The target was the UPF0231 protein NT01EI_0766 from Edwardsiella ictaluri.

Target sequence: MDYEFRHDIGGQVIALFSMGHEAVGHWLNEEVKGDLALLSRIEQEAAALKGSERQWQLEGHEYTLWLDSEEVMVRANQLALESDELDDGMRYYDEESLSLCGLEDFLQVLTRYRSFIQQH

Starting antibody Fv, numbered sequentially along each chain: VH: QVQLVQSGAEVKKPGASVKVSCKASGYFAFVSAINWVRQAPGQGLEWMGEISMLNGETYYDEKFQGRVTMTRDTSISTAYMELSRLRSDDTAVYYCARRMSSPGSSLRYWGQGTTVTVSS VL: DIQMTQSPSFLSASVGDRVTITCRASQSVSDALAWYQQKPEKAPKRLIYKASSLSSGVPSRFSGSGSGTEFTLTISSLQPEDFATYYCQQSYSTPLTFGQGTKLEIK

Computed backbone of the complex, before any changes:
Amino acid sequence: MDYEFRHDIGGQVIALFSMGHEAVGHWLNEEVKGDLALLSRIEQEAAALKGSERQWQLEGHEYTLWLDSEEVMVRANQLALESDELDDGMRYYDEESLSLCGLEDFLQVLTRYRSFIQQH
Amino acid sequence: QVQLVQSGAEVKKPGASVKVSCKASGYFAFVSAINWVRQAPGQGLEWMGEISMLNGETYYDEKFQGRVTMTRDTSISTAYMELSRLRSDDTAVYYCARRMSSPGSSLRYWGQGTTVTVSS
Amino acid sequence: DIQMTQSPSFLSASVGDRVTITCRASQSVSDALAWYQQKPEKAPKRLIYKASSLSSGVPSRFSGSGSGTEFTLTISSLQPEDFATYYCQQSYSTPLTFGQGTKLEIK
Repeated sequence: MDYEFRHDIGGQVIALFSMGHEAVGHWLNEEVKGDLALLSRIEQEAAALKGSERQWQLEGHEYTLWLDSEEVMVRANQLALESDELDDGMRYYDEESLSLCGLEDFLQVLTRYRSFIQQH
Repeated sequence: QVQLVQSGAEVKKPGASVKVSCKASGYFAFVSAINWVRQAPGQGLEWMGEISMLNGETYYDEKFQGRVTMTRDTSISTAYMELSRLRSDDTAVYYCARRMSSPGSSLRYWGQGTTVTVSS
Repeated sequence: DIQMTQSPSFLSASVGDRVTITCRASQSVSDALAWYQQKPEKAPKRLIYKASSLSSGVPSRFSGSGSGTEFTLTISSLQPEDFATYYCQQSYSTPLTFGQGTKLEIK
């Protein structure tokens, strides 16, 4: 998973992720938007899952973050996952609607995002 | 929680085919790679191939190329492994197991196994 | 294909012993190495992933180390429930090959 952070013309932080992981970038850009307290909450919830089979999710306006002790999924809220139309819906998927990655890699993303925002 | 539940034991004659099912549950089932691993009596584990639940892409071990077909039905979260032209040395327990599709991921969840006996 | 060779194939030990099982890859697999425990009539259970990360619910007496071509599974103080067959597997590239297994028995 490759990614970078930069500032746009308006000075806002933009996260850009490689193919297959664009949803993580979209979630950072649309839901997190530099909110470091939210990152801390997510990191605390992830730490609380250590060694357990429990799951935790955070539903945003457009994207949902889902995690357990080892894995993280980011998905667009418009994604239909539970019907016969899932196969047809998968044909209409933008690759930017869904990302699955390891929790360790995801937490490293959050650490680097925090560092970029706090850089001066 | 992810669970993998497999179809029941099969008894087959040489030359027949067998189709084993693996039903996945839990939120990550749809974005997983379902792997098939077999174990002959008293022998080690042998990887057969995998199928992506998301896009249906398959990879087979060369040993099984031409005899194995892996398919999936996303509407019921079920993967299938079909092995044709059965021989007595295909007698084994057949496991399905799940990993993330990301590079380097390992087989986190395993089905209970399906015994296939091939006898004349 | 990447061959995975375990040693020893068979190990006899007593409760409380420290045991070490090694796994060698025919070419580098980076850290894409997992260890599985299998008891008779049961599916394998993953113990270690990414060479050294402990799976949830696995006791801390299990540890993994190594990268590239040389990997080690260690049980620091053997317990009665640890007598089983252990497999390494590389997941660097398909086919995802297993080692031949190490049967760990009571001495």

Nothing here was measured experimentally; all structures and binding effects are computational predictions.

The first step, heavy R98L/Y109F, lowered computed binding. Heavy R98 had formed a salt bridge with target E71, which leucine could not replace, and heavy 109 lost its glancing contact with target D68. The bridge from heavy R108 to target E71 also disappeared. Removing positive charge beside these acids may have hurt, though the two substitutions were not separated. The starting design remained the reference, the design to build on and compare against.

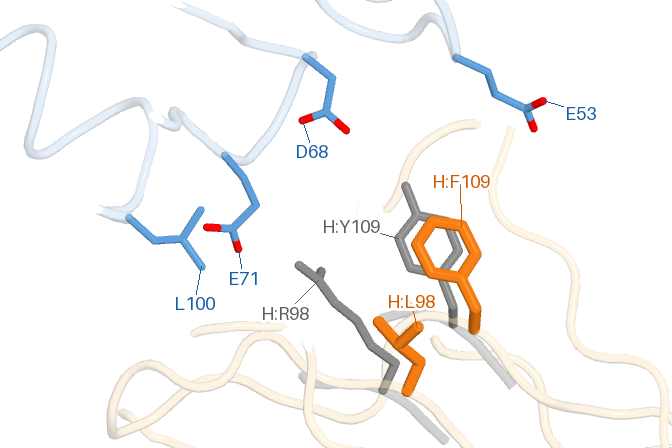
Heavy R98L/Y109F, with old side chains in gray, new ones in orange and target E53, D68, E71 and L100 in blue. Here and below, any dashes link polar atoms that lie close in one sampled model; the text counts only contacts that most of the models share.

Heavy F30D with light T94Y left predicted binding about the same. Heavy 30 traded hydrophobic contact with target L81 and L86 for a salt bridge to target R75, and the binder shifted. Light 94 made no lasting contact either way. The new charge pair may have offset the lost packing. Neither substitution was kept.

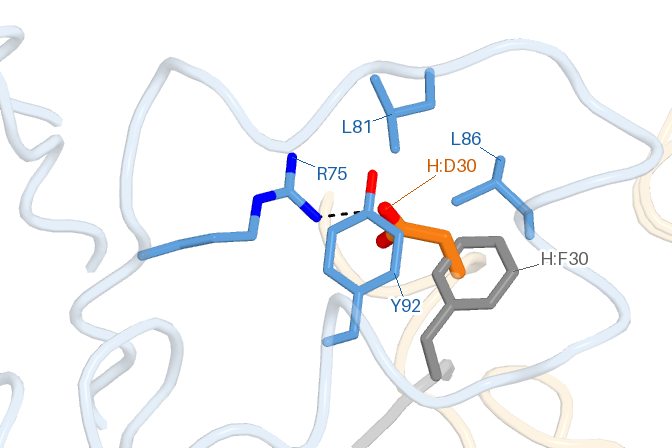
Heavy F30D with target R75, L81, L86 and Y92.

Heavy V31L with light S56T gave a slightly better predicted binder. The leucine retained target L98 and L100 and also reached S99. In CDR-L2, serine had rested against target G51, whereas threonine lay against target S52 and E53 and hydrogen-bonded to S69. Either change could have supplied the small gain, and both entered the reference.

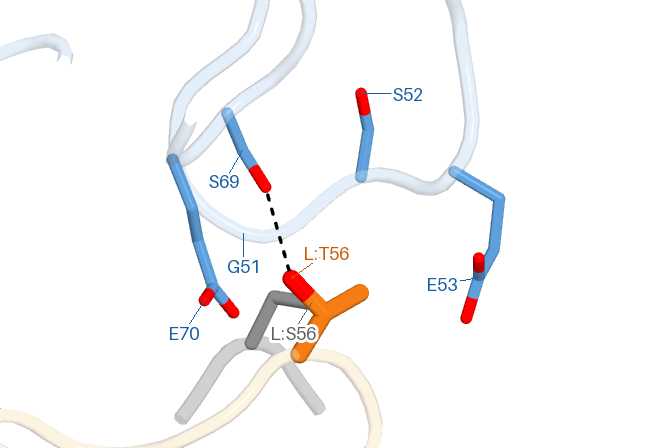
Light S56T with target G51, S52, E53, S69 and E70.

Computed binding held steady with heavy Y27Q and light S55Y. Glutamine hydrogen-bonded to target W66 but gave up the ring's contacts with target M73, R75 and L86. Light Y55 leaned on target E70, which serine had only grazed. Gains and losses seemed to cancel in the altered pose, and the reference stayed.

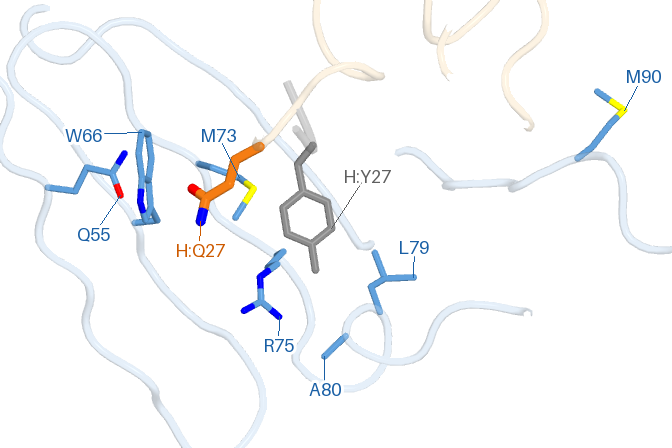
Heavy Y27Q with target residues including W66, M73 and R75.

Heavy F30Y/R108K was expected to be a far weaker binder and was dropped. Heavy R108 in CDR-H3 had bridged target D68, E70 and E71, but lysine held only E70. Arginine's broad guanidinium group probably suited that acidic cluster better than a compact amine. However, the pose also moved, and heavy 30 left target D87 and M90 for L81 and L86, hydrogen-bonding to the target backbone at L81 and E82, so lysine could not take all the blame.

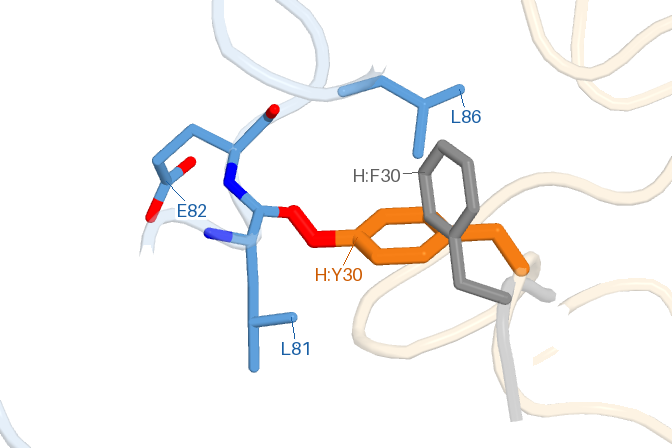
Heavy F30Y with target L81, E82 and L86, the old binder overlaid on the new pose.

With heavy S32Y and light S53Y, computed binding went up. Heavy S32 had lacked a stable partner, while tyrosine hydrogen-bonded to target E71 and packed against E71 and L100. Light Y53 settled against target E104, which serine had hardly reached. The larger side chains apparently filled unused space, outweighing losses that included the bridge from heavy R98 to target E71. This became the reference.

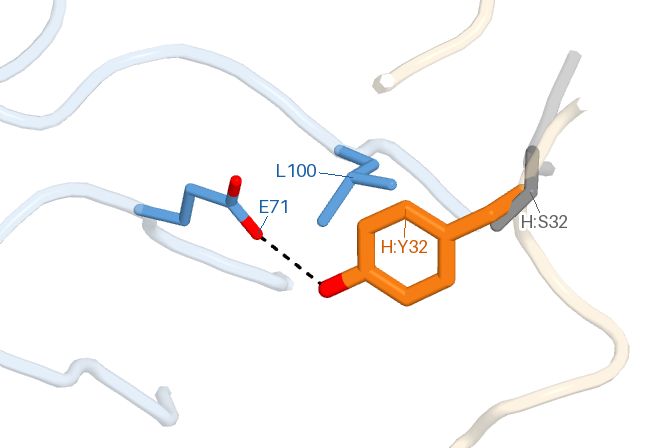
Heavy S32Y with target E71 and L100.

Light S55T/P95T made no real difference to predicted binding. Light 55 still only brushed target E70, and light 95 in CDR-L3 still had no consistent contact. Both sites appeared peripheral, and the pair was not carried forward.

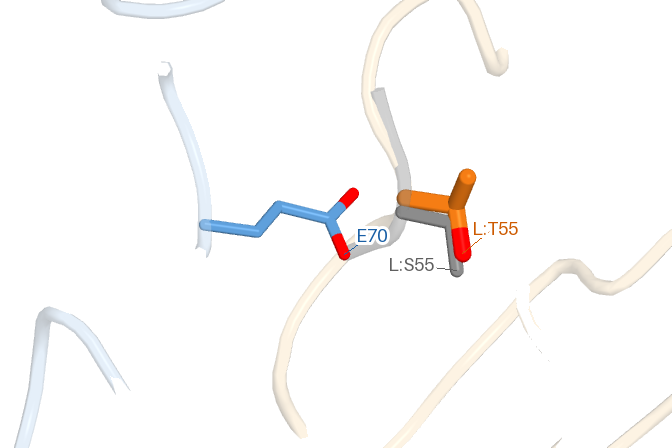
Light S55T beside target E70.

Heavy F28Y/F30M was probably a poorer predicted binder. Heavy 28 left target W66, kept M73 and added R75, L81 and L98, with a hydrogen bond to R75. Heavy 30 moved from target L81 and L86 to G89, M90, Y93 and L98. Meanwhile, heavy Y27 lost target W66 and light K50 lost its bridge to target E104. These mixed changes offered no clear explanation, and the reference stood.

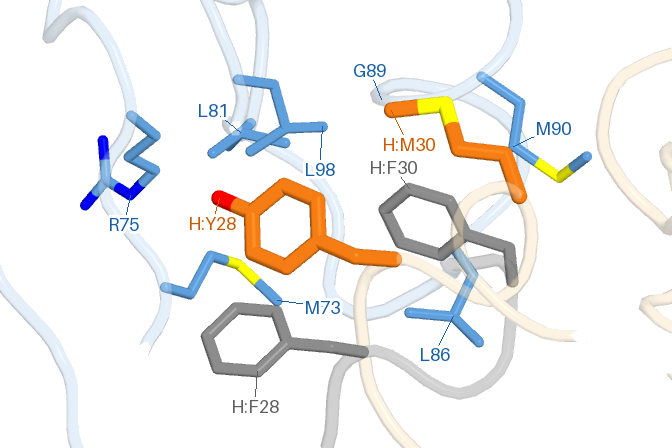
Heavy F28Y/F30M with target residues including M73, R75, L81 and M90.

The next step, heavy S101P/S102L, left computed binding roughly level. Neither CDR-H3 serine had engaged the target steadily. Proline now skimmed target L100 and leucine met target C101, but the binder shifted, separating heavy Y27 from target W66 and heavy F30 from target L86. The added hydrophobic contact brought no net benefit, and the pair was set aside.

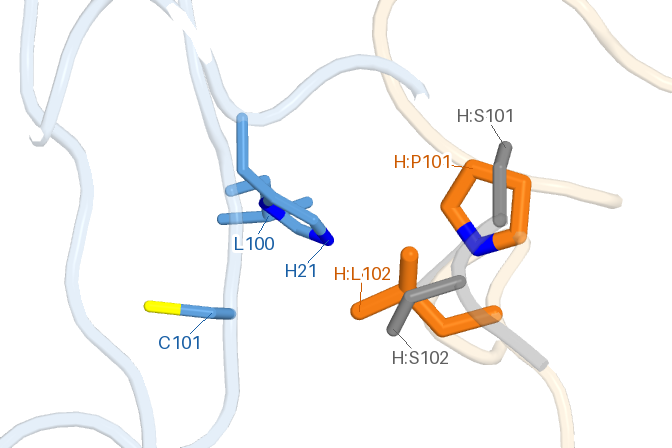
Heavy S101P/S102L with target H21, L100 and C101.

Heavy F28W with light K50N was expected to bind about as well as the reference, which was retained. In a shifted pose, tryptophan kept target M73 and exchanged W66 for R75. Asparagine lost the lysine's salt bridges to target E104 and D105. Either those bridges contributed little, or new packing, such as heavy F30 against target D88 and M90, compensated.

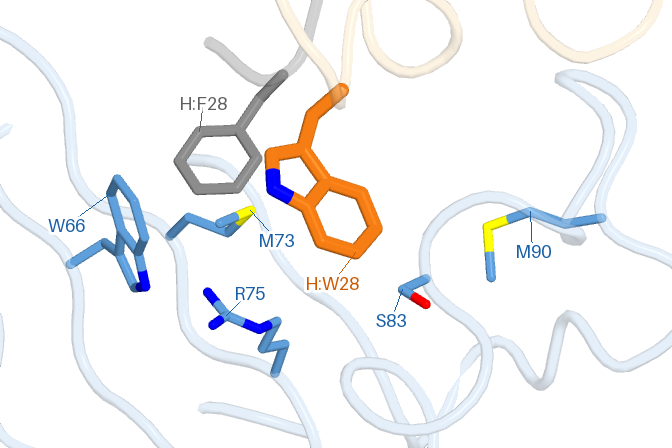
Heavy F28W with target residues including W66, M73 and R75.

Heavy L31A/S101P produced a better predicted binder and became the reference. Leucine had pressed against target M73 and L98, whereas alanine only grazed those residues and target L100. Proline also made slight contact with target L100. Elsewhere, heavy Y27 gained a hydrogen bond to target R75 and heavy L54 reached target L98. A smaller residue may have let its neighbors settle, and proline may have stiffened CDR-H3. Proline had brought no gain alongside heavy S102L, but that did not isolate alanine's effect.

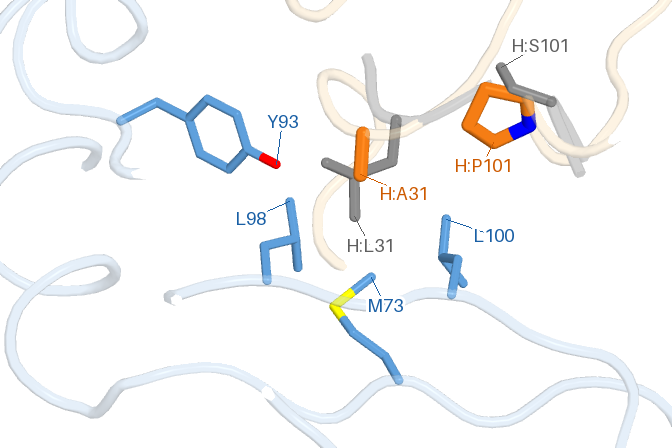
Heavy L31A/S101P with target M73, Y93, L98 and L100.

After light Y49R/S55R, computed binding was essentially unchanged. Light R49, a framework residue, preserved the tyrosine's packing against target E70 and added salt bridges to E70 and E104, while light 55 remained marginal. Light K50, however, lost its bridges to target E104 and D105. The extra charge seemed merely to redistribute the pairing, and it was not kept.

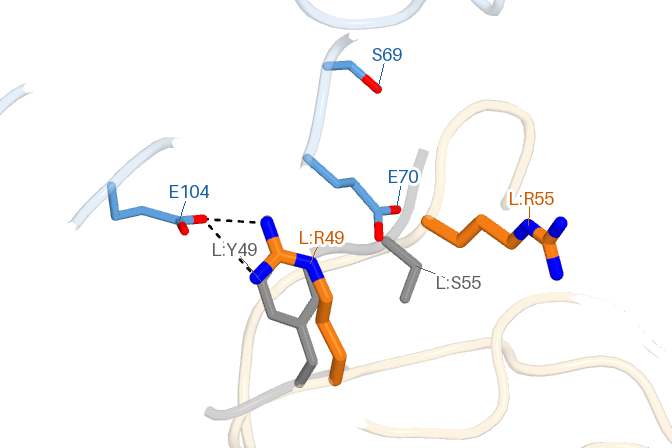
Light Y49R/S55R with target S69, E70 and E104.

Heavy Y32S with light T56S, restoring the starting serines, sent computed binding down. Heavy 32 lost its hydrogen bond to target E71 and its contact with L100. As the pose moved, light 56 swapped hydrogen bonds to target S69 and E70 for others to G51, S52 and E53. This supported keeping the tyrosine and threonine, without showing which mattered more.

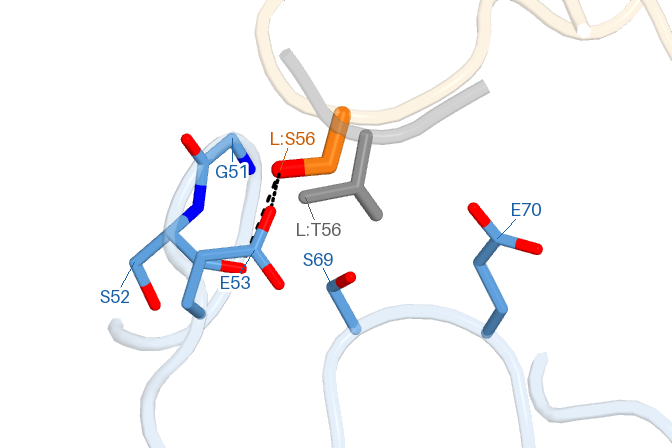
Light T56S with target G51, S52, E53, S69 and E70.

Heavy A31V/Y32H was a poorer predicted binder and was discarded. Histidine preserved the hydrogen bond to target E71 and the contact with L100, and valine packed against target L81 and L98, so the direct contacts did not explain the decline. The cost may have lain nearby, where heavy Y27 lost target M73 and both heavy Y27 and F28 lost target R75.

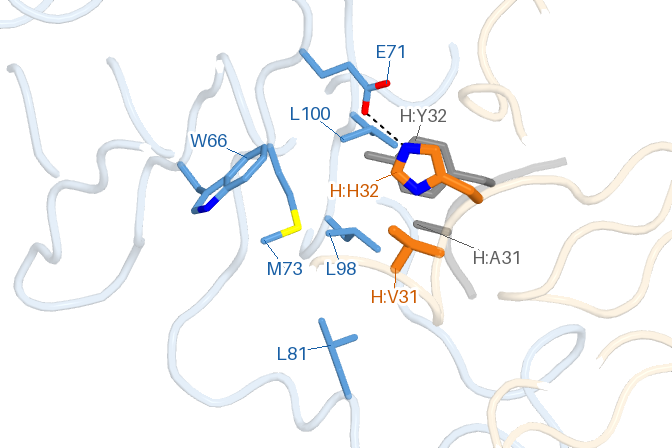
Heavy A31V/Y32H with target residues including E71, L81, L98 and L100.

Weaker binding was predicted for heavy Y27L/Y32F. Leucine held target W66 but lost M73 and the hydrogen bond to R75. Phenylalanine still covered target L100 but could not hydrogen-bond to target E71, and the pose changed. The tyrosines' combination of a ring and a hydroxyl plausibly suited this partly hydrophobic, partly charged surface, and both stayed in the reference.

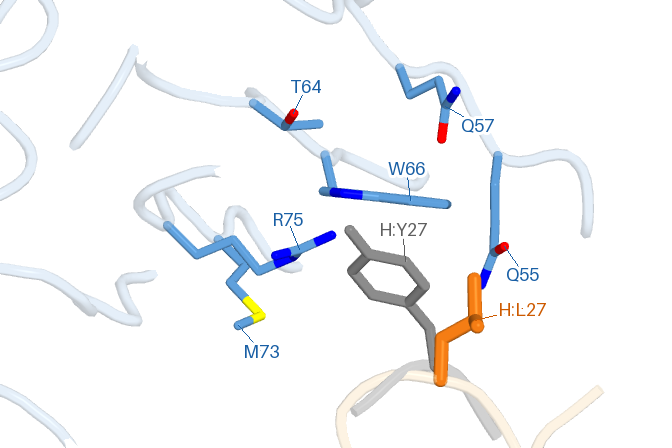
Heavy Y27L with target residues including W66, M73 and R75.

Computed binding fell sharply with heavy F28E and light K50D. Glutamate formed a salt bridge with target R75 but surrendered the ring's packing against target M73, R75 and L79, and the binder moved. Aspartate lost the bridges to target E104 and D105. Since asparagine had been tolerated at light 50, the likelier causes were the missing aromatic ring, a negative charge introduced near target acids, or both. Neither substitution was adopted.

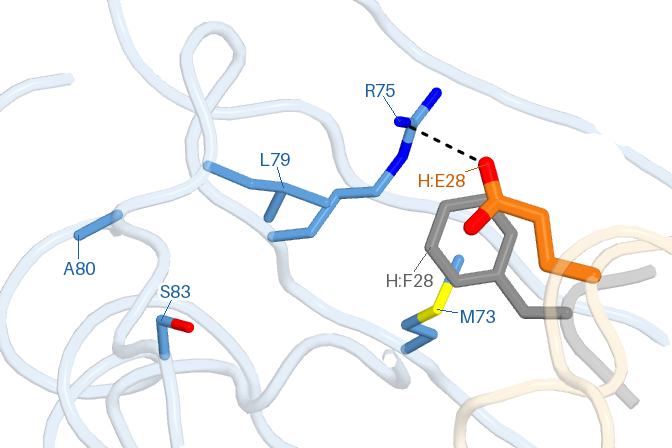
Heavy F28E with target residues including M73, R75 and L79.

Heavy Y27S/A31I was expected to be a weaker binder, so the reference held. Serine lost the tyrosine's contacts with target W66, M73 and R75, while isoleucine lay against target L98 and L100. The rearranged complex also brought like charges together, with heavy R72 near target R91 and heavy D73 near target D88. Extra bulk at heavy 31 apparently could not make up for these changes.

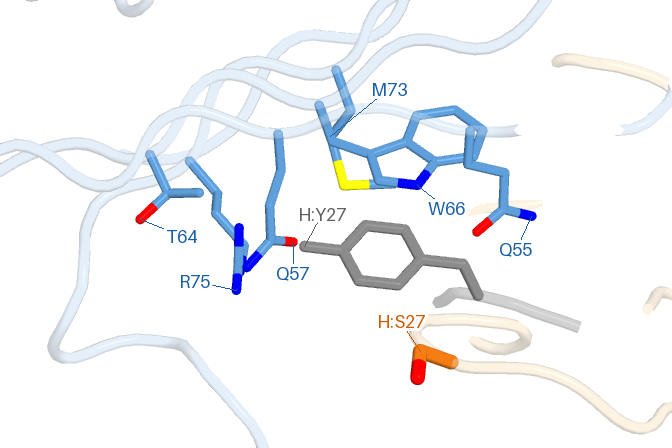
Heavy Y27S with target residues including W66, M73 and R75.

Heavy A31V/N55H scarcely changed predicted binding and was not retained. Valine made firmer contact with target L98, while heavy L54 lost it. Histidine reached target Y93 from a previously unengaged CDR-H2 position. Valine's tolerance here suggested that heavy Y32H had contributed to the earlier decline, although heavy H55 could have masked a cost.

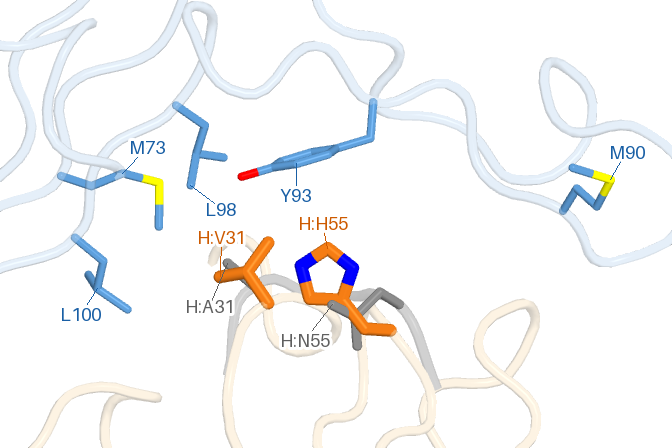
Heavy A31V/N55H with target M73, M90, Y93, L98 and L100.

The best design overall carried heavy V31A/S32Y/S101P and light S53Y/S56T. It was a far better predicted binder than the start, with a confidently modelled interface.

Final sequence: VH: QVQLVQSGAEVKKPGASVKVSCKASGYFAFAYAINWVRQAPGQGLEWMGEISMLNGETYYDEKFQGRVTMTRDTSISTAYMELSRLRSDDTAVYYCARRMPSPGSSLRYWGQGTTVTVSS VL: DIQMTQSPSFLSASVGDRVTITCRASQSVSDALAWYQQKPEKAPKRLIYKASYLSTGVPSRFSGSGSGTEFTLTISSLQPEDFATYYCQQSYSTPLTFGQGTKLEIK

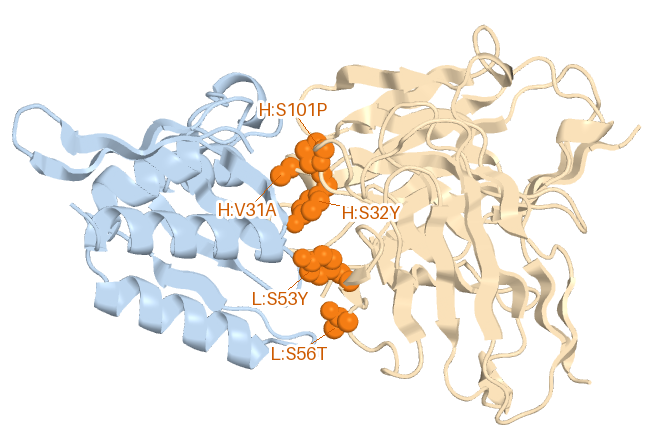
The whole final complex, with the target in pale blue, the binder in pale orange and side chains that differ from the start as orange spheres.

Against this target, the predictions favored aromatic CDR-H1 residues over the exposed strands. Tyrosine suited heavy 27, covering target W66 and M73 while hydrogen-bonding to R75, and heavy 32, covering target L100 while hydrogen-bonding to E71. Heavy 28 favored phenylalanine against target M73, R75 and L79, with tryptophan apparently tolerated. Hydrophobic side chains completed this patch, with heavy L54 on target M90, Y93 and L98, and heavy M100 on target L100 and C101. A small residue at heavy 31 worked well together with proline at heavy 101.

Around the target's acids, the predictions favored arginine at heavy 108 for target D68, E70 and E71, supported by light R46 and Y49 at target E70. They also favored threonine at light 56 for hydrogen bonds to target S69 and E70, and light K50 and Y53 beside target E104, although the lysine seemed replaceable by a neutral residue.

Because substitutions came in pairs, the things to avoid remained inferences: replacing the tyrosines at heavy 27 and 32 with smaller or nonpolar residues (heavy Y27Q was a tolerated exception), giving up the arginines at heavy 98 and 108, and placing acids at heavy 28 and light 50. Extra salt bridges or bulk often brought no predicted gain when existing contacts were lost in exchange.